# Designing a minibinder against a PsbP C-terminal domain-containing protein

The target was a PsbP C-terminal domain-containing protein from Flavobacteriales.

Target sequence: MLYAQDNWKTLEQDNYTISYPDTWISSDEKPQPSIRFLLLSEETSGAKDMFRENINLTTENLGDRTISLKEYSEFSIDQVKAQFPSAELISNMTIDLNENKATSIIWKGDFGNNNITLKFRQLFFIKKGTAYALTFSSSEAEFDHYSKIANSIFNSFKIN

Starting binder: MTREEAEEVVREFEAAVERLREEARRRGEPPAYPYIVGYATDDGPPTFRLILTPTVIEAYERRR

Here is the predicted structure of the unmutated complex.
Amino acid sequence: MLYAQDNWKTLEQDNYTISYPDTWISSDEKPQPSIRFLLLSEETSGAKDMFRENINLTTENLGDRTISLKEYSEFSIDQVKAQFPSAELISNMTIDLNENKATSIIWKGDFGNNNITLKFRQLFFIKKGTAYALTFSSSEAEFDHYSKIANSIFNSFKIN
Amino acid sequence: MTREEAEEVVREFEAAVERLREEARRRGEPPAYPYIVGYATDDGPPTFRLILTPTVIEAYERRR
């Protein structure tokens, strides 16, 4: 128990909530329109390898398309492999998170820079015609260090 | 590390990603839209980050 409940912030939106430690920062950056939030780990996380661990949420409005969670996940996996041929899919499974069925995957690779190996955990959900993708992004070297806190942040995610 | 050095690391990542996107275009494949977001801080250690952003609808439409 390395963190206390009263040291966490909650980001509340109409469609979802998520909680994170007060040592993390909610970024104002909007690098893409699909990104709903970007949470940055503490400033010192990049001192060793220049990578700042982070969690983001993206959404896609599926409209009248009938895309299953399995299809969404498969298309997303294919996109990453096409863009980053060195990317290695380490894990792919279905889980339940707060009464929502989710795809949980883990990626590893250099993603275009052979000086650092990166590792990602993604959760995909579909609810009421919207696809949600939570992604924890890390250097491989720091992935295990941040996994417990990242999973706790993921577990706090609730679609309303 | 200086702000300029951190910005150079980000440019190197962006260049590597663009080379991979160009290769995919030559193969006739749709571009994936993973995105690199990098920054340097004025007085902290310089950092970068990479954000994976699915763009599944575009891929779905191309295969249908």
């Amino acid at each position: 128990m390395l963190y206390a409940q009263d040291n966490w912030k909650t980001l509340e939106q109409d469609n979802y909530t998520i909680s994170y430690p007060d040592t993390w920062i909610s970024s104002d950056e909007k690098p893409q329109p699909s990104i709903r939030f970007l949470l940055l780990s503490e400033e010192t996380s990049g001192a060793k390898d220049m990578f700042r661990e982070n969690i983001n949420l993206t959404t896609e409005n599926l409209g009248d398309r009938t895309i299953s969670l399995k299809e969404y996940s498969e298309f997303s996996i294919d996109q990453v492999k096409a863009q980053f041929p060195s990317a290695e899919l380490i894990s792919n499974m279905t889980i339940d998170l707060n009464e929502n069925k989710a795809t949980s995957i883990i990626w590893k690779g250099d993603f275009g820079n052979n000086n650092i190996t990166l590792k990602f955990r993604q959760l995909f959900f579909i609810k009421k015609g919207t696809a949600y993708a939570l992604t924890f992004s890390s250097s491989e070297a720091e992935f295990d260090h941040y996994s417990k806190i990242a999973n706790s942040i993921f577990n706090s995610f609730k679609i309303n | 590390m200086t702000r300029e050095e951190a910005e150079e690391v980000v440019r190197e990542f962006e260049a590597a990603v663009e080379r991979l996107r160009e290769e995919a275009r030559r193969r006739g494949e749709p571009p994936a839209y993973p995105y690199i977001v990098g920054y340097a801080t004025d007085d902290g250690p310089p950092t970068f980050r990479l954000i994976l952003t699915p763009t599944v609808i575009e891929a779905y439409e191309r295969r249908r």

All structures and effects on binding described here were predicted by computer, and none was measured in a laboratory.

## The second strand and the helices

With R49V, the binder was predicted to bind more tightly than the starting design. On the binder's second strand, R49 had formed a salt bridge with target E29 and lain against target L38, L40 and N54. Valine kept N54, gave up the others and met target R52. Its branched side chain favors a strand conformation, which may have outweighed the lost salt bridge. This mutant became the parent, the design on which further substitutions were made.

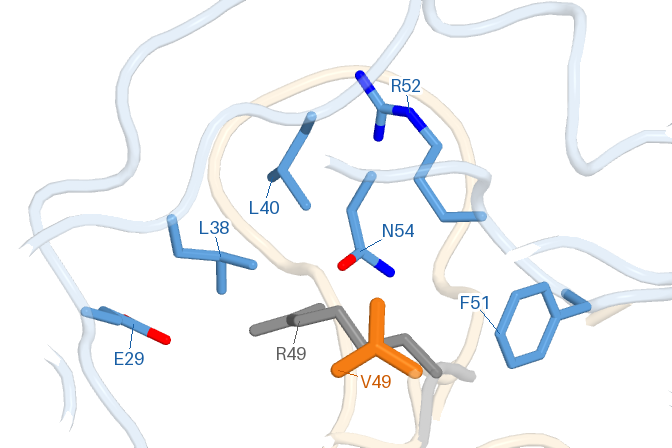
R49V beside target E29, L38, L40, R52 and N54, with the old side chain gray, the new one orange and target residues blue. Only one of the repeated predictions is pictured each time, with dashes for its possible hydrogen bonds; only those that persist from model to model count as bonds in the text.

The L20K mutant was predicted to perform on par with the parent. In the binder's first helix, leucine had rested against target Q83 and F84, whereas lysine only grazed Q83. That hydrophobic contact seemed dispensable, but its removal brought no benefit, and L20 stayed.

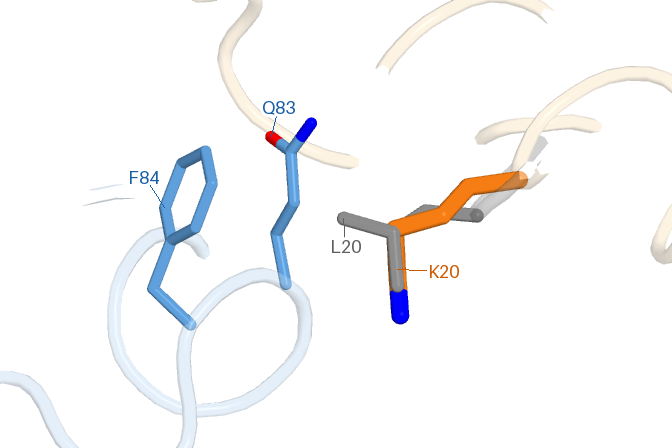
L20K beside target Q83 and F84.

I57P gave essentially no change in computed binding and was not kept. In the binder's second helix, I57 had made a backbone hydrogen bond to target E60 and touched target E60, L62 and R65. Proline, which has no backbone NH to donate, lost these interactions and met target F75. Binder T55 traded a hydrogen bond to target Q79 for one to E60, so a local rearrangement may have compensated.

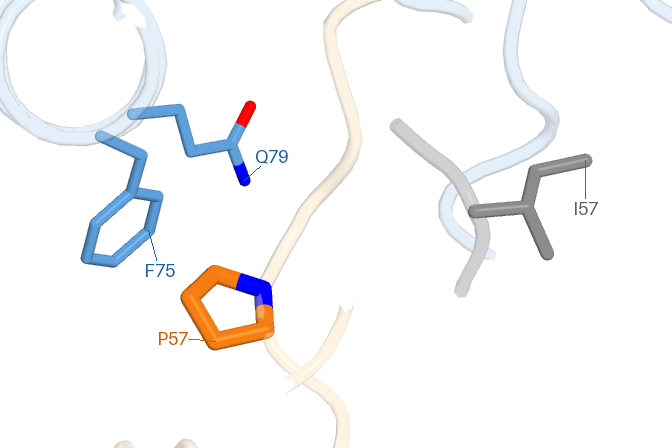
I57P near target F75 and Q79, with the old binder superimposed on the new pose.

After F13K, predicted affinity held. The phenylalanine, in the binder's first helix, had touched target F111, while lysine found no steady partner. The aromatic contact apparently contributed little, and the parent was unchanged.

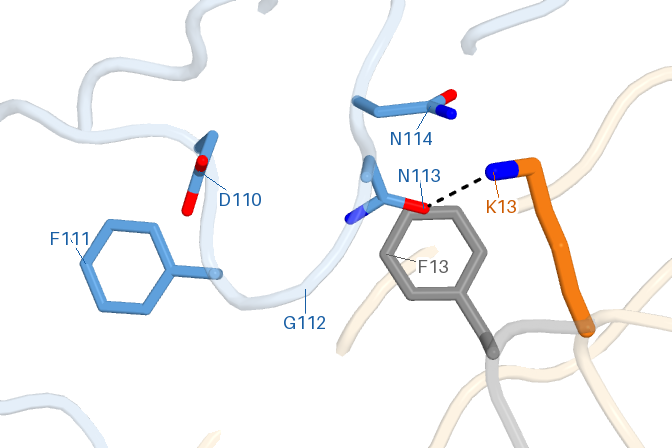
F13K beside the target segment from D110 to N114.

Binding with T47K improved in the prediction. Threonine on the binder's second strand had contacted only target M50. Lysine extended along target D49, M50, F51 and R52, formed a salt bridge with target E43, and hydrogen-bonded to target S45 and the backbone of G46 and D49. A long, positively charged side chain probably suited this oxygen-rich loop, enough to offset a lost salt bridge between binder R63 and target D78. T47K joined R49V in the parent.

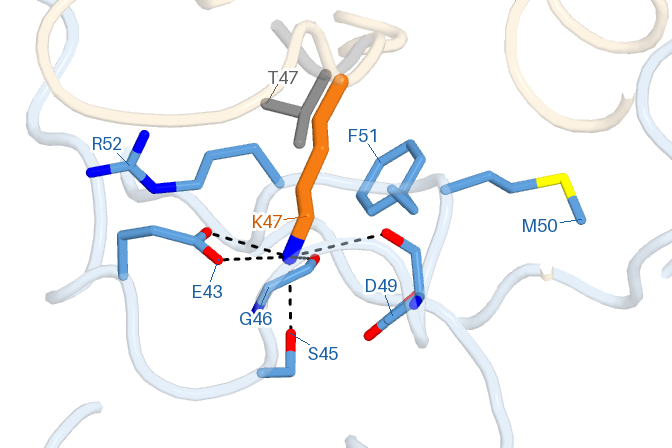
T47K among target E43, S45, G46, D49, M50, F51 and R52.

## The second helix and the strand pairing

V56M counted as a loss for predicted binding and was discarded. At the start of the binder's second helix, both side chains lay against target Y72, F75 and S76, and the backbone hydrogen bond to target E60 persisted. These contacts did not explain the decline, although the site may have favored the compactness of valine.

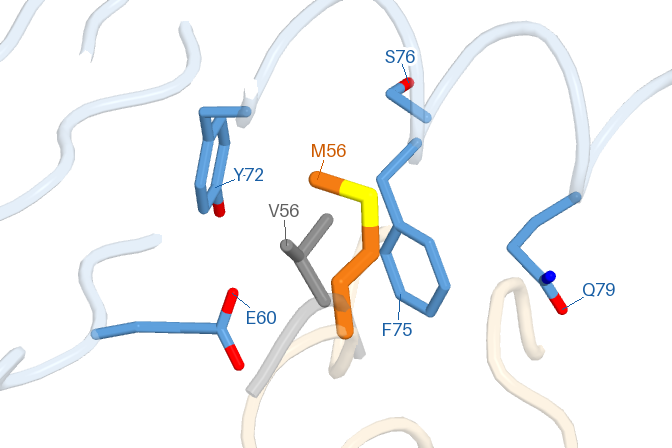
V56M beside target E60, Y72, F75 and S76.

With I57M, the binder was predicted to bind less tightly. Methionine retained the interactions with target E60, L62 and R65 and also reached target I67, while binder Y33 lost touch with target Q83. Since proline had been tolerated here, extra length may have been the difficulty. An added contact did not guarantee a gain, and I57 stayed.

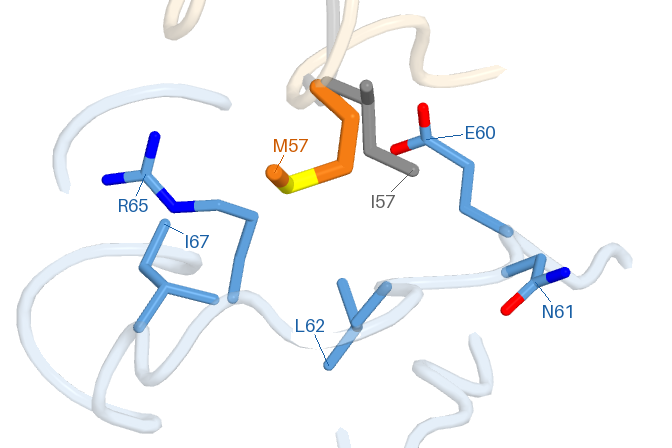
I57M beside target E60, L62, R65 and I67.

The F48D mutant performed far worse than the parent in the prediction and was rejected. F48 had paired the binder's second strand with the backbone of target M50 and R52, while nestling against target M50, F51 and I116. The mutant could not be placed reliably on the target. Putting a charge into this hydrophobic patch was probably costly, and aspartate, a poor strand former, may also have disturbed the pairing.

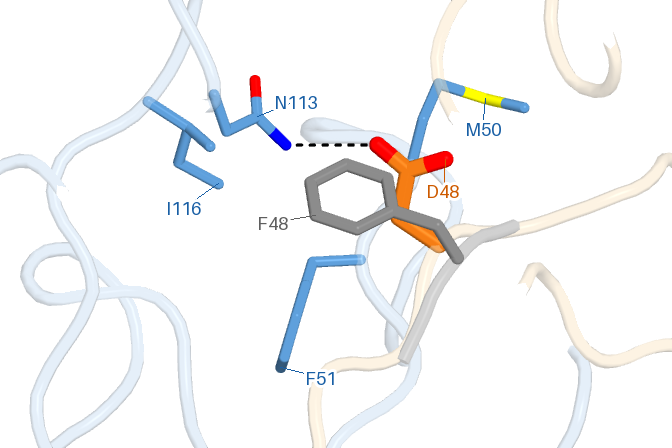
F48D with target M50, F51, N113 and I116.

## The helices and connecting loops

L20V with A40Y gave no appreciable change in modelled binding. At binder position 20, valine touched target Q83 in place of F84. In the loop after the binder's first strand, tyrosine reached target L40, where alanine had lacked a steady partner. The effects could have been small or could have cancelled, and neither substitution was kept.

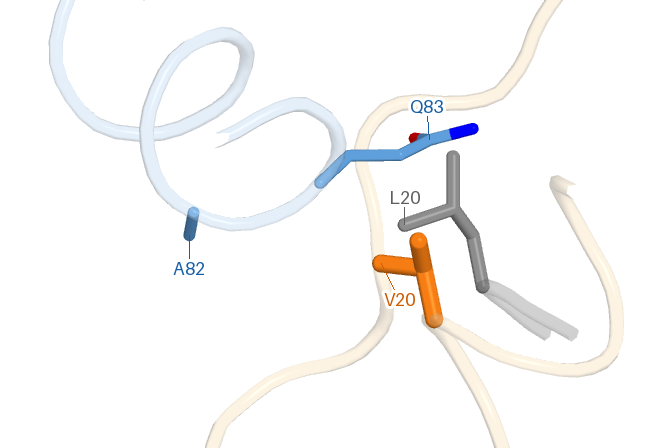
L20V near target A82 and Q83, with the old binder superimposed on the new pose.

Following R63N, computed affinity held. Near the end of the binder's second helix, asparagine touched target F75 as arginine had. The parent already lacked the salt bridge to target D78, which may explain why the charge mattered little. R63 was retained.

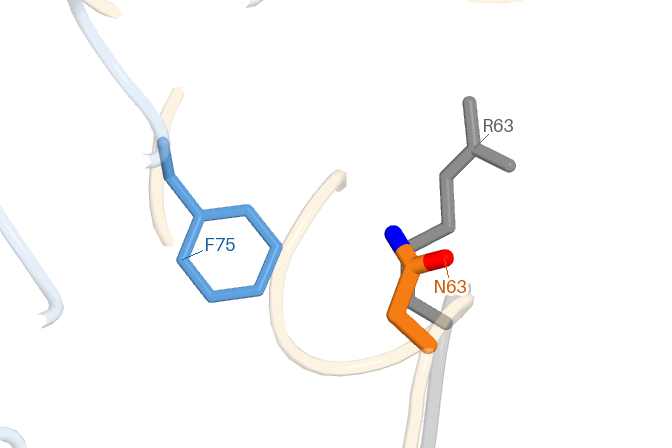
R63N beside target F75.

Binding with Y33V was also predicted to hold. In the loop before the binder's first strand, tyrosine had leaned on target Q83, and valine met Q79 on the same target helix. The ring seemed unnecessary, but without a gain the parent stood.

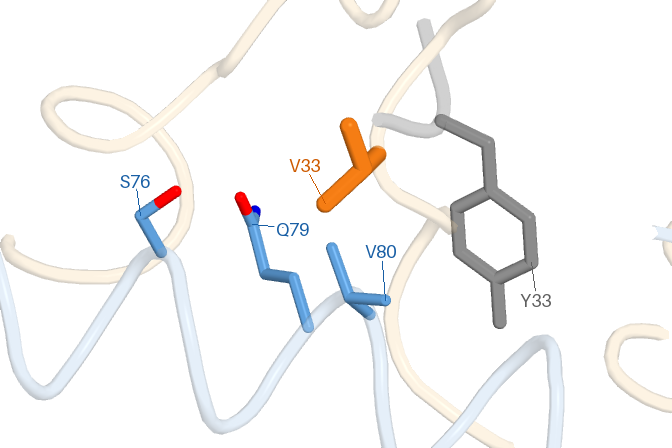
Y33V near target S76, Q79 and V80, with the old binder superimposed on the new pose.

Y35W with I57F amounted to a loss for predicted binding, and both were dropped. On the binder's first strand, tryptophan reached target Q32, where tyrosine had made no steady contact. Phenylalanine at 57 added target I67 to the existing partners, as methionine had, while binder T55 lost its backbone hydrogen bond to target Q79. The result was consistent with a size limit at 57, although Y35W could have contributed.

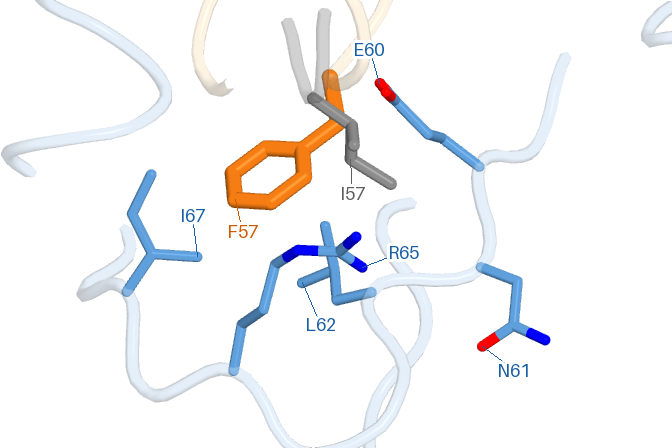
I57F beside target E60, L62, R65 and I67.

With F13N and L52Y, the binder was predicted to bind far less tightly, and neither was kept. In this parent, F13 had touched target N113 and I116, and L52, in the loop after the second strand, had rested on target F120. No dependable bound arrangement emerged for the mutant. The earlier tolerance of F13K cast suspicion on the larger, more polar tyrosine at 52, but asparagine might also have destabilized the first helix.

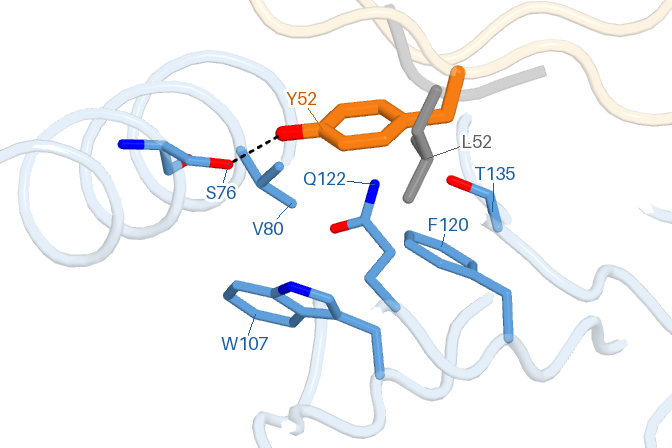
L52Y with target V80, W107, F120 and Q122.

The V56I mutant was computed to perform worse than the parent. Isoleucine preserved the interactions with target E60, Y72, F75 and S76 and added target I67. Elsewhere, binder K47 lost hydrogen bonds to target S45 and the D49 backbone. Both isoleucine and methionine had now fared worse than valine, suggesting that extra bulk here altered how the binder sat. V56 stayed.

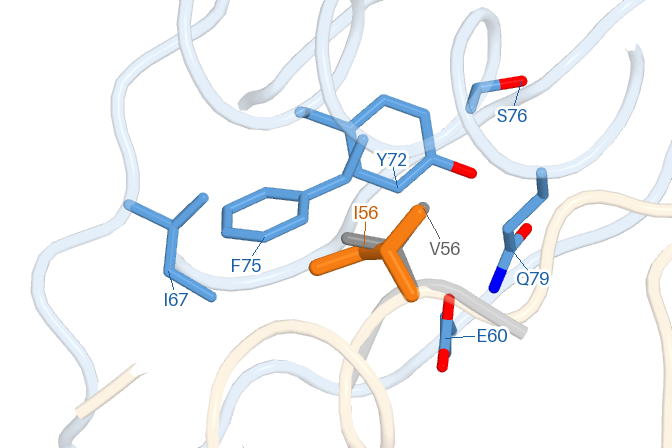
V56I beside target E60, I67, Y72, F75 and S76.

## The loops flanking the strands

P30V with A32Q gave a far better predicted binder. Neither original residue, in the loop before the binder's first strand, had made steady contact. Now binder V30 formed a backbone hydrogen bond to target Q79, and binder Q32 lay against that residue and formed a backbone hydrogen bond to target Q83. Binder R27 and E29 also engaged target A82, and binder V17 met target F84. Removing proline frees a backbone NH and relaxes the chain, which may have let the loop settle along the target helix. Neither substitution was tested alone, so the credit belonged to the pair, and both entered the parent.

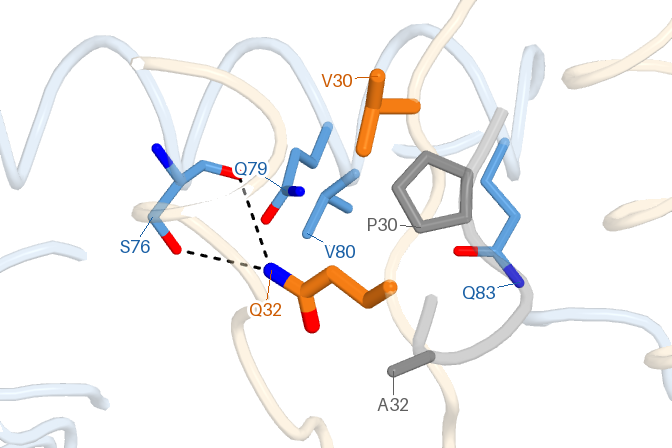
P30V and A32Q near target Q79, V80 and Q83, with the old binder superimposed on the new pose.

As a result of P45F and L52F, predicted affinity decreased. In the loop before the binder's second strand, proline had only brushed target A47, whereas phenylalanine lay against A47 and M50. Binder F52 kept target F111 and F120 and added F84 and W107, while binder K47 lost contact with target F51. Either ring might have crowded the interface, but the contacts did not settle the cause. Both were discarded.

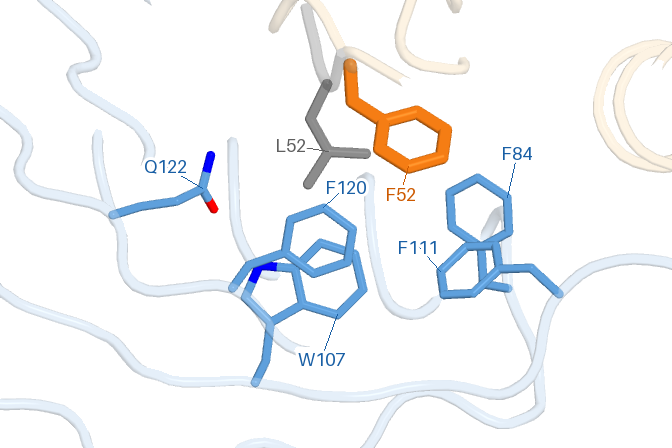
L52F among target F84, W107, F111 and F120.

## The whole interface

The best design carried P30V, A32Q, T47K and R49V. Its interface was modelled with confidence, and its predicted binding was far better than that of the starting design.

Final binder: MTREEAEEVVREFEAAVERLREEARRRGEVPQYPYIVGYATDDGPPKFVLILTPTVIEAYERRR

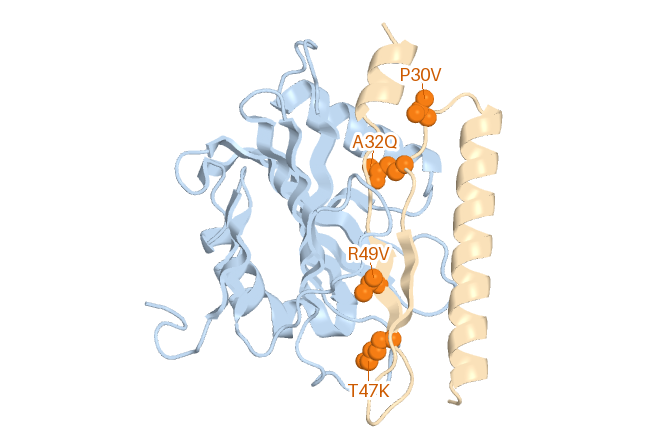
The final complex, with the target pale blue, the binder pale orange and side chains that differ from the start as orange spheres.

The predictions favored a binder strand paired with target M50 and R52, carrying lysine at 47 for the loop around target E43, hydrophobic phenylalanine at 48 and compact valine at 49. They also favored binder V30 and Q32 together, with backbone hydrogen bonds to target Q79 and Q83. Moderately sized aliphatic residues suited binder positions 52, 56 and 57, although 57 also accepted proline. Binder positions 13, 20, 33 and 63 each tolerated a substantial change.

The predictions argued against aspartate at binder position 48, larger side chains at 56 or 57 and, less certainly, aromatic residues at 52, which were tested only alongside other substitutions.